We begin on the surface that the binder covers. The target is the hypervirulence associated protein TUDOR domain-containing protein from the Enterobacter cloacae complex. The covered face is built mostly from strands, with exposed aromatic rings set among charged residues, lysines especially. Structures and binding outcomes alike are computed from modelled complexes of the two proteins; nothing here is a measurement.

The target sequence: MEFKKGDVVTWSSQAAGSWKTKTGVITEVWEYKKQTRYTVKVDPKEGSTAKPKFYYPRTSALQKVS

The binder is a nanobody, which reaches the target through three loops. The starting nanobody: DVQLVESGGGLVQAGGSLRVSCAASGRGFIIIAMGWFRQAPGKEREFVAAIRWPGGSTYYADSVKGRFTISRDSAKNTVYLQMNSLKPEDTAVYYCAAEVLSEDDYDYGGVGFDYWGQGTQVTVSS

The predicted pose of the binder on its target:
């Protein structure tokens, strides 16, 4: 499955024995060693002064949010 | 582990040009962005220019727009800064910086420039 710039995606990863789920918007589509990679921008919680964070999950971890 | 090595600094008369370069070396990393910062004596380090590896987008401080051009050679993991119409106020140590991702990291976000070079002196005489 391929995603495009602007897609809202979600993925989960395991840290310290618990799953963490992130949701963000794809801002860049690029290739590394012939594999498609994605830049995903995750905005902070509403009301927070934190800056957005950028993540680089592999394609196999991503699900599109319908 | 990433090492950044700058080159090309020197002394130039006002109105002149210089090109500085920075090569990233090491194993197991993916470059996300490289850029340049500068620090004059008695001043805080300031952003000059950056280029993202994905997509090639470029960013410039207002003080250098139209005079400086950042570019890259992705095959060599090298960033260049072409500095034209130099002014005495451009005198500073210019530091290369990089934001990278480990090839083995699937989920870590970049938080800005994590690696820094040793700096190269640029001096612009009036």
């Amino acid at each position: 499955m391929e995603f495009k710039k602007g897609d809202v995606v979600t993925w989960s990863s395991q840290a310290a024995g618990s799953w963490k789920t992130k949701t963000g918007v794809i801002t860049e589509v690029w290739e590394y060693k012939k594999q498609t990679r994605y830049t995903v921008k995750v905005d902070p919680k509403e009301g927070s002064t934190a800056k957005p964070k950028f993540y680089y999950p592999r394609t196999s971890a991503l699900q599109k949010v319908s | 582990d990433v090492q950044l090595v700058e080159s090309g600094g020197g002394l130039v008369q006002a109105g002149g040009s210089l090109r500085v370069s920075c090569a990233a070396s090491g194993r197991g990393f993916i470059i996300i962005a490289m850029g340049w910062f500068r620090q004059a004596p008695g001043k805080e380090r300031e952003f000059v220019a950056a280029i993202r590896w994905p997509g090639g987008s470029t960013y410039y401080a207002d003080s250098v727009k139209g005079r400086f051009t950042i570019s890259r050679d992705s095959a060599k993991n090298t960033v260049y800064l072409q500095m034209n119409s130099l002014k005495p106020e451009d005198t500073a140590v210019y530091y290369c910086a990089a934001e990278v991702l480990s090839e083995d990291d699937y989920d870590y976000g970049g938080v800005g420039f994590d690696y820094w070079g040793q700096g190269t002196q640029v001096t612009v005489s009036s």

Numbering simply runs along each chain as shown, not by an antibody scheme.

In the starting model, the first loop lays the binder's Ile30 against the target's Trp30 and Tyr32, and its Ile32 against the target's Trp30 and Tyr56. In the second loop, Arg52 forms a salt bridge with the target's Glu28, and Pro54 rests on Glu28 and Trp30. The third loop brings Leu101 to the target's Tyr56, Glu103 to Tyr32 and Lys33, Tyr106 to Arg58, and Asp107 to Trp11, Ser13 and Lys22. Gly110 pairs backbone to backbone with the target's Phe54. This nanobody is our first running best.

## Step 1: positions 30, 54 and 108

Assuming the binder acquires phenylalanine in place of Ile30, serine in place of Pro54 and phenylalanine in place of Tyr108, the complex with the target is predicted to be less stable. The running best stays. Ile30 and Pro54 both lie against the target's Trp30, while Tyr108 only grazes Tyr55 and Tyr56. The new complex isn't placed with confidence, so its contacts can't be read. Serine offers less greasy surface to Trp30 than proline, which may contribute, but three replacements came together and none can be singled out.

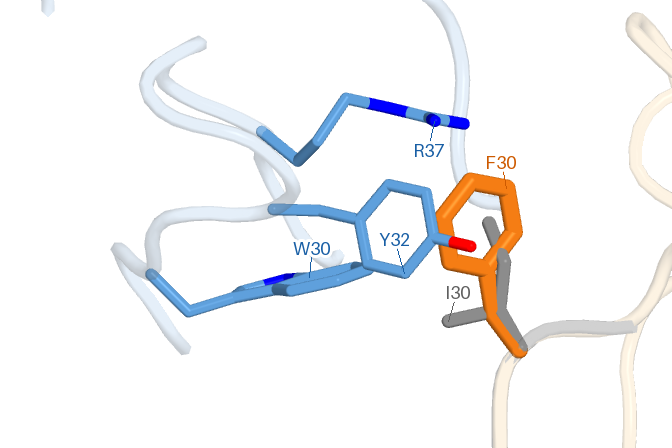
Phenylalanine in place of the binder's Ile30, laid onto the earlier pose: old side chain gray, new one orange, and the target's Trp30, Tyr32 and Arg37 blue. The close-ups each come from a single predicted structure, whose polar contacts are dashed; some don't hold up in repeat predictions, and the text doesn't count them.

## Step 2: position 29

Honestly, the mutant with tyrosine in place of Phe29 looks like a wash in the predictions, and the running best stays. Phe29 sits in the first loop, at the edge of the interface, with only a light touch on the target's Tyr32. Tyrosine keeps that light touch. It is still an aromatic ring of similar size, so little changes where little was happening.

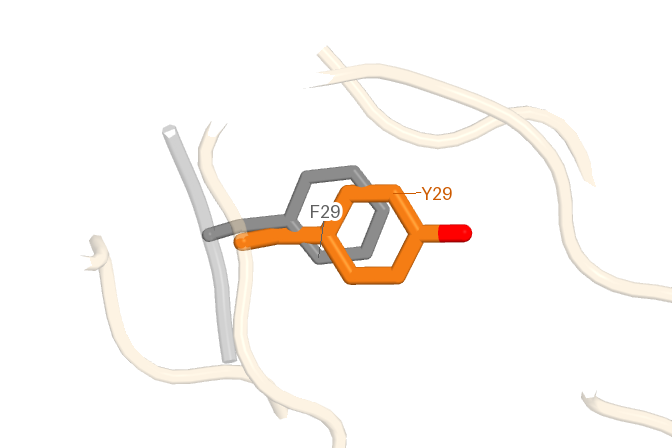
Tyrosine in place of the binder's Phe29, with no target residue close enough to be drawn.

## Step 3: position 29

When serine is introduced in place of Phe29, the complex with the target is predicted to be no different, and the running best is kept. This replacement removes the ring altogether. The model gives no trustworthy placement for the new side chain, so we can't say what it touches. The likely reading is that Phe29's slight contact with the target's Tyr32 was worth little.

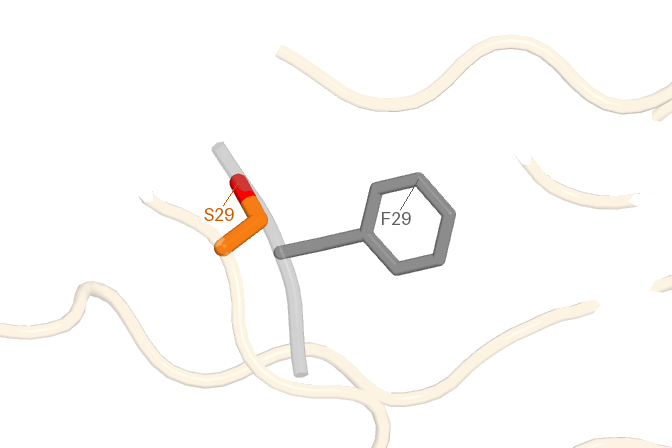
Serine in place of the binder's Phe29, with no target residue close enough to be drawn.

## Step 4: position 106

Once aspartate is introduced in place of Tyr106, the binder becomes, by prediction, neither a tighter nor a weaker binder. The running best stays. Tyr106, in the third loop, hydrogen-bonds to the target's Arg58 and lies against it. Aspartate gives up that broad contact and forms a salt bridge with Arg58 instead. Opposite charges suit each other, so one kind of contact probably makes up for the other.

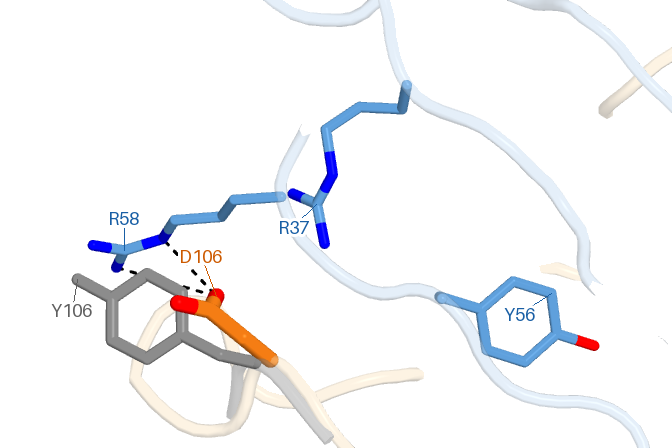
Aspartate in place of the binder's Tyr106, near the target's Arg37, Tyr56 and Arg58.

## Step 5: position 101

In terms of predicted binding, arginine in place of Leu101 is a step backward from the running best, which therefore stays. Leu101, in the third loop, rests against the target's Tyr56. With arginine there, the model no longer settles on a reliable arrangement. The target's Arg37 is nearby, so a second positive charge may be unwelcome here.

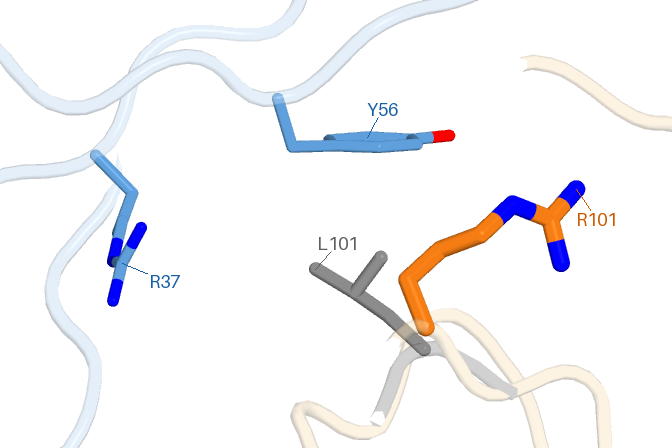
Arginine in place of the binder's Leu101, near the target's Arg37 and Tyr56.

## Step 6: positions 29, 30 and 32

Assuming the binder acquires isoleucine in place of Phe29, asparagine in place of Ile30 and aspartate in place of Ile32, the complex with the target is predicted to be less stable. The running best stays. The two isoleucines cover the target's Trp30, with Tyr32 and Tyr56 on either side. Asparagine is polar and aspartate is charged, so both are poor substitutes for greasy contact with aromatic rings. That's an inference: the new pose is uncertain, and the three replacements aren't separated.

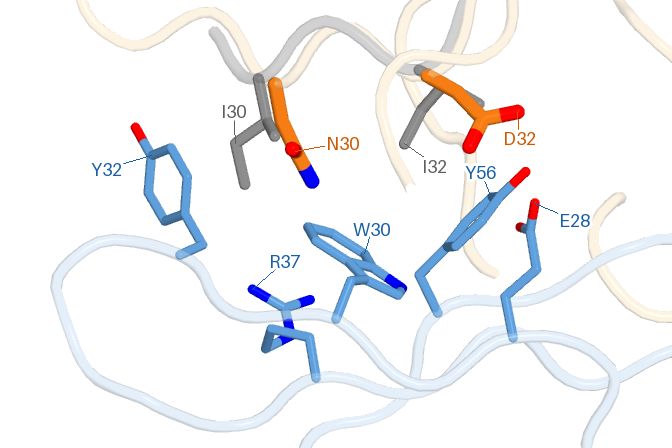
Asparagine in place of the binder's Ile30 and aspartate in place of its Ile32, laid onto the earlier pose, with the target's Glu28, Trp30, Tyr32, Arg37 and Tyr56.

## Step 7: position 101

Honestly, the mutant with alanine in place of Leu101 looks like a wash, as far as the predictions go. The running best stays. Alanine is greasy like leucine but much smaller, so it can offer the target's Tyr56 less surface. Its own contacts aren't confidently modelled. Perhaps leucine was getting little from Tyr56 to begin with; unlike arginine, alanine brings no charge.

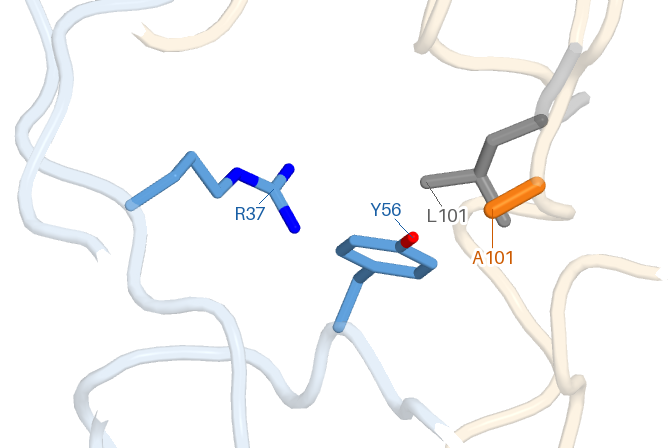
Alanine in place of the binder's Leu101, near the target's Arg37 and Tyr56.

## Step 8: position 30

When serine is introduced in place of Ile30, the complex with the target is predicted to be weaker, and the running best is retained. Here position 30 changes alone. Isoleucine lies against the target's Trp30 and Tyr32; serine is small and polar, and the model can't place it dependably. The likely cost is the greasy surface that isoleucine held against those two rings.

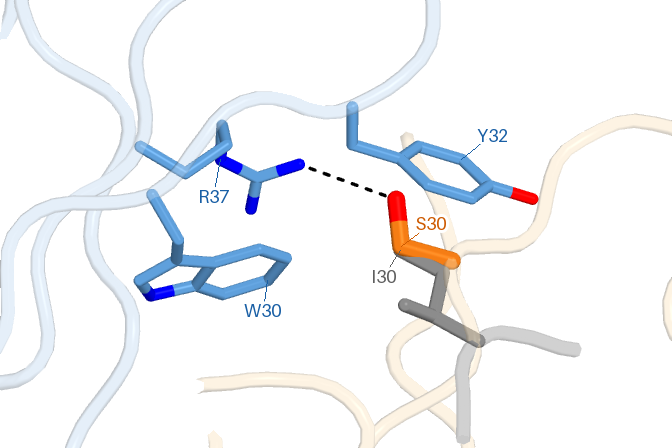
Serine in place of the binder's Ile30, near the target's Trp30, Tyr32 and Arg37.

## Step 9: position 32

Once tryptophan is introduced in place of Ile32, the binder becomes a weaker binder, according to the predictions. The running best stays. Ile32 touches the target's Trp30 and Tyr56, and an aromatic side chain might seem at home beside them. But tryptophan is far bulkier than isoleucine, and the space may not admit it. The pose is not confident, so that remains a guess.

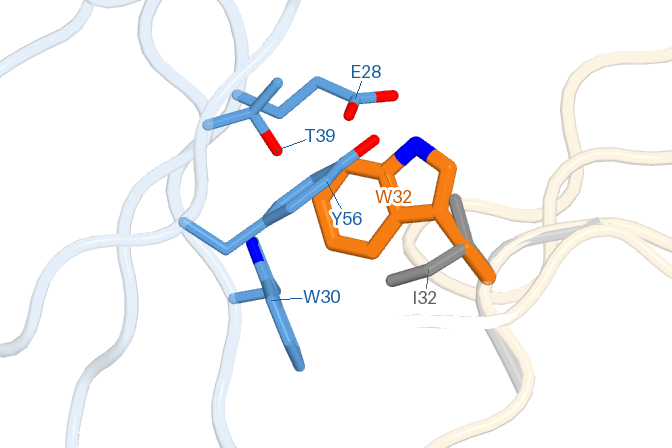
Tryptophan in place of the binder's Ile32, laid onto the earlier pose, with the target's Glu28, Trp30, Thr39 and Tyr56.

## Step 10: position 30

In terms of predicted binding, glutamate in place of Ile30 is a step backward from the running best, which stays. The target's Lys33 is in the neighbourhood, so a negative charge might have found a partner. No such contact can be read from the model, which is unsure of the new arrangement. Glutamate probably pays for giving up isoleucine's greasy contact with the target's Trp30 and Tyr32.

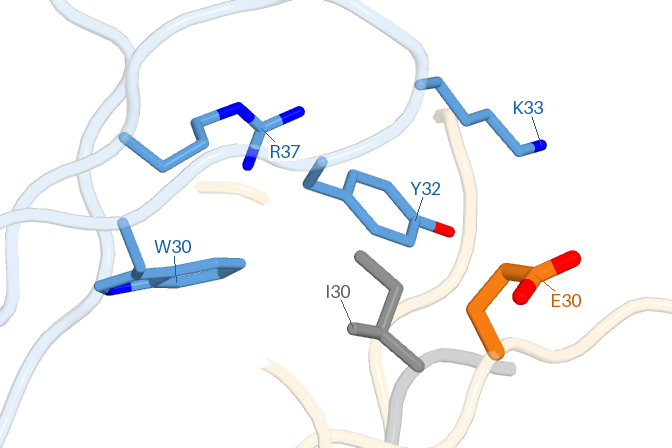
Glutamate in place of the binder's Ile30, near the target's Trp30, Tyr32, Lys33 and Arg37.

## Step 11: position 110

Assuming the binder acquires leucine in place of Gly110, the complex with the target is predicted to be as stable as before, and the running best stays. Gly110, late in the third loop, has its backbone hydrogen-bonded to the backbone of the target's Phe54. Leucine keeps that pairing and adds contact with the target's Tyr56. The contacts alone don't explain why this addition brings no predicted gain.

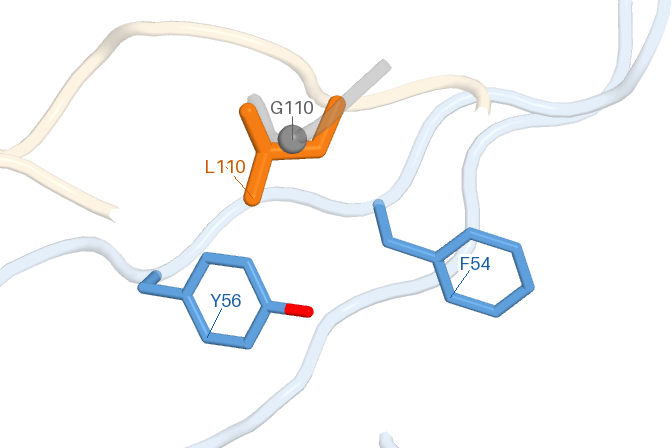
Leucine in place of the binder's Gly110, near the target's Phe54 and Tyr56.

## Step 12: position 106

Honestly, the mutant with glutamine in place of Tyr106 looks like a wash in predicted binding. The running best stays. Tyrosine's hydrogen bond and broad contact with the target's Arg58 give way to a faint touch on Pro57 and Arg58. Elsewhere, the backbone of the binder's Phe29 gains a hydrogen bond to the target's Tyr32, which may offset some of the loss. This edge of the interface seems tolerant.

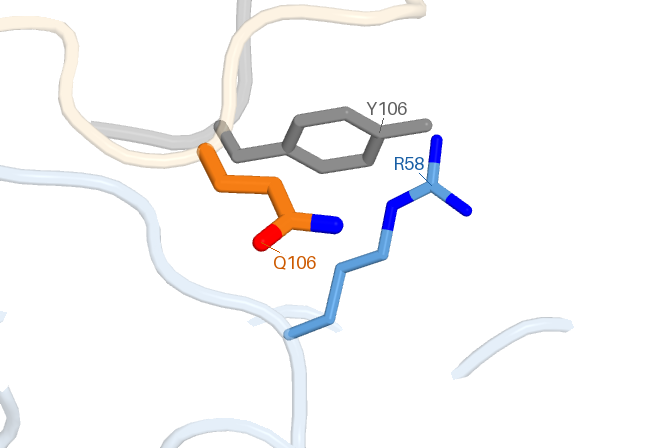
Glutamine in place of the binder's Tyr106, near the target's Arg58.

## Step 13: position 52

When methionine is introduced in place of Arg52, the complex with the target is predicted to be weaker, so the running best stays. Arg52, in the second loop, holds a salt bridge with the target's Glu28. Methionine is long and flexible too, but it has no charge, so it can't replace that bridge. Losing it is the plainest explanation, although the new pose is uncertain.

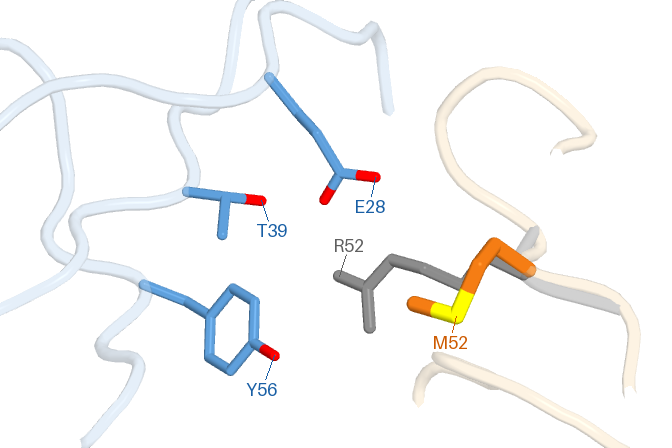
Methionine in place of the binder's Arg52, laid onto the earlier pose, with the target's Glu28, Thr39 and Tyr56.

## Step 14: position 54

Once histidine is introduced in place of Pro54, the binder becomes a tighter binder, by prediction. This replacement is carried forward, and the nanobody with His54 is the running best. Proline rested on the target's Glu28 and Trp30; histidine is seen against Trp30. Its aromatic ring may suit that neighbour better. Elsewhere, the binder's Val111 gains contact with the target's Lys53, while Asp107 loses its hydrogen bond to Trp11.

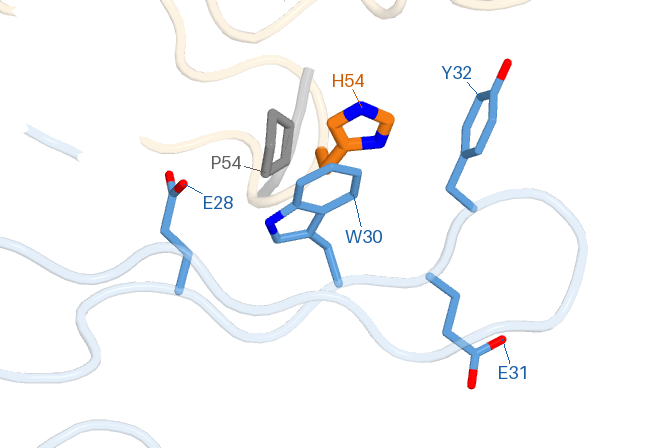
Histidine in place of the binder's Pro54, near the target's Glu28, Trp30, Glu31 and Tyr32.

## Step 15: position 30

In terms of predicted binding, tyrosine in place of Ile30 is a large step backward from the running best, which remains the nanobody with His54. Isoleucine sits against the target's Trp30 and Tyr32. Tyrosine could in principle meet those rings with its own, but it is larger and carries a polar hydroxyl. It may simply not fit where isoleucine does; the model offers no dependable pose to check.

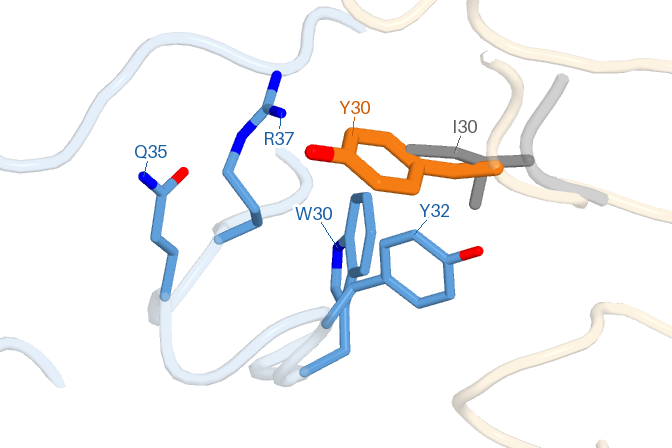
Tyrosine in place of the binder's Ile30, near the target's Trp30, Tyr32, Gln35 and Arg37.

## Step 16: position 110

Assuming the binder acquires histidine in place of Gly110, the complex with the target is predicted to be more stable. The replacement is carried forward, so the running best has His54 and His110. The backbone pairing with the target's Phe54 survives, and histidine also lies against Tyr56. Leucine did both without a predicted gain, though in a binder that lacked His54. One difference is that the binder's Glu99 now hydrogen-bonds to Tyr56, which may help; Tyr108 loses its contact there.

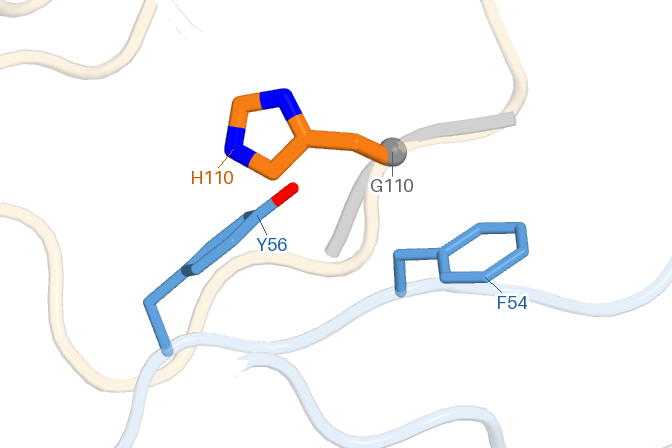
Histidine in place of the binder's Gly110, near the target's Phe54 and Tyr56.

## Step 17: positions 32, 101 and 111

Honestly, the mutant with methionine in place of Ile32, tryptophan in place of Leu101 and aspartate in place of Val111 looks like an improvement in the predictions. All three are carried forward into the running best. Met32 keeps isoleucine's contacts with the target's Trp30 and Tyr56. Trp101 spreads from Tyr56 to Trp30, Tyr32 and Arg37, and Asp111 lies against Lys51 and Lys53. The binder's Arg52 also gains contact with Glu28 and Phe54 and a hydrogen bond to Tyr56, while Tyr106 loses Pro57. Tryptophan's broad ring is a likely contributor, but the three aren't separated.

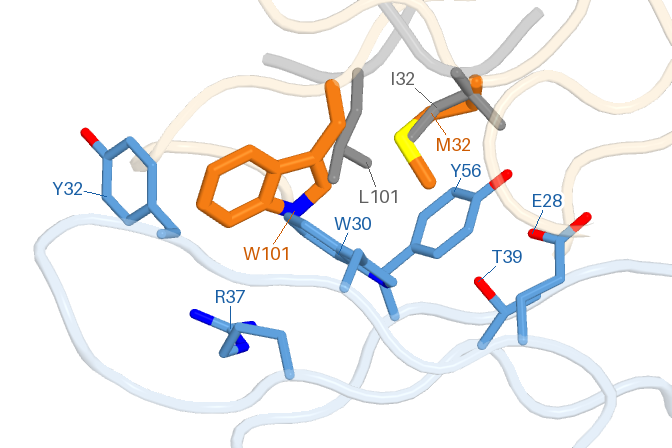
Tryptophan in place of the binder's Leu101 and methionine in place of its Ile32, near the target's Glu28, Trp30, Tyr32, Arg37, Thr39 and Tyr56.

## Step 18: positions 30, 107 and 108

When asparagine is introduced in place of Ile30, asparagine in place of Asp107 and histidine in place of Tyr108, the complex with the target is predicted to be weaker. The running best stays. Asn30 keeps the target's Tyr32 but loses Trp30. Asn107 loses the salt bridge with Lys22 and the hydrogen bonds to Trp11 and Ser13, leaving faint touches. His108 grazes Phe54 and Tyr55, just as tyrosine did. Losing aspartate's charge beside a lysine probably hurts, but the shares can't be divided.

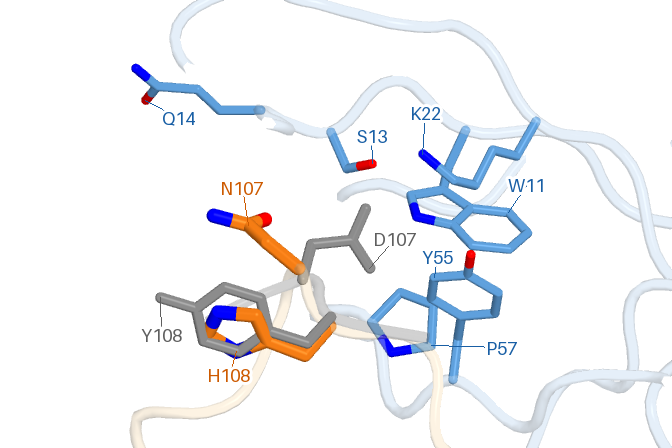
Asparagine in place of the binder's Asp107 and histidine in place of its Tyr108, near the target's Trp11, Ser13, Gln14, Lys22, Tyr55 and Pro57.

## Step 19: position 108

Once serine is introduced in place of Tyr108, the binder becomes, in the predictions, neither a tighter nor a weaker binder, and the running best stays. Tyr108 only skims the target's Phe54 and Tyr55, and serine does the same. A much smaller side chain changes little, probably because this position contributes little through its side chain.

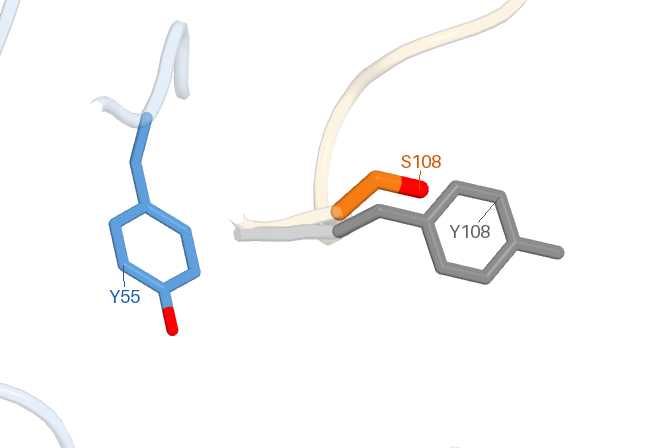
Serine in place of the binder's Tyr108, near the target's Tyr55.

## What this target wants from a binder

The overall best is the nanobody from step 17, with Met32, His54, Trp101, His110 and Asp111. It is predicted to bind far better than the starting design. Its sequence: DVQLVESGGGLVQAGGSLRVSCAASGRGFIIMAMGWFRQAPGKEREFVAAIRWHGGSTYYADSVKGRFTISRDSAKNTVYLQMNSLKPEDTAVYYCAAEVWSEDDYDYGHDGFDYWGQGTQVTVSS

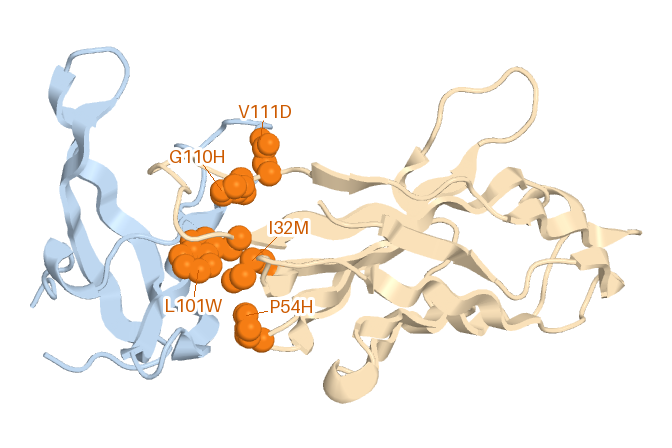
The whole final complex, target pale blue and binder pale orange, with the side chains that differ from the start shown as orange spheres.

The centre of this interface is the target's aromatic patch: Trp30, Tyr32 and Tyr56. At binder position 30 the predictions favor keeping isoleucine. Serine, glutamate and tyrosine each do worse alone, so greasy character and moderate size both seem to matter. Position 32 also looks suited to a slim, greasy side chain: tryptophan alone is predicted to be worse, while methionine appears in the best design, though it arrived with two partners.

At position 101, arginine is best avoided and alanine is neutral. Tryptophan gives the widest aromatic contact, but its own share of the gain is untested. Histidine is favored at position 54, against Trp30, and at position 110, beside Tyr56, where leucine brought no gain.

Around the patch, charge matters. The predictions favor a positive Arg52 facing the target's Glu28. Asp107 facing Lys22 looks worth keeping, though it was only replaced alongside others. Asp111 near Lys51 and Lys53 makes sense by charge, again without a test of its own. Glu103, which meets Tyr32 and Lys33, was never varied, so its value is only suggested by its contacts.

Positions 29, 106 and 108 tolerated every replacement tried alone, which makes them sensible places to change for other reasons. What to avoid, on these predictions, is a polar or oversized side chain at position 30, a bulky ring at position 32, added positive charge at position 101, and the loss of Arg52's charge.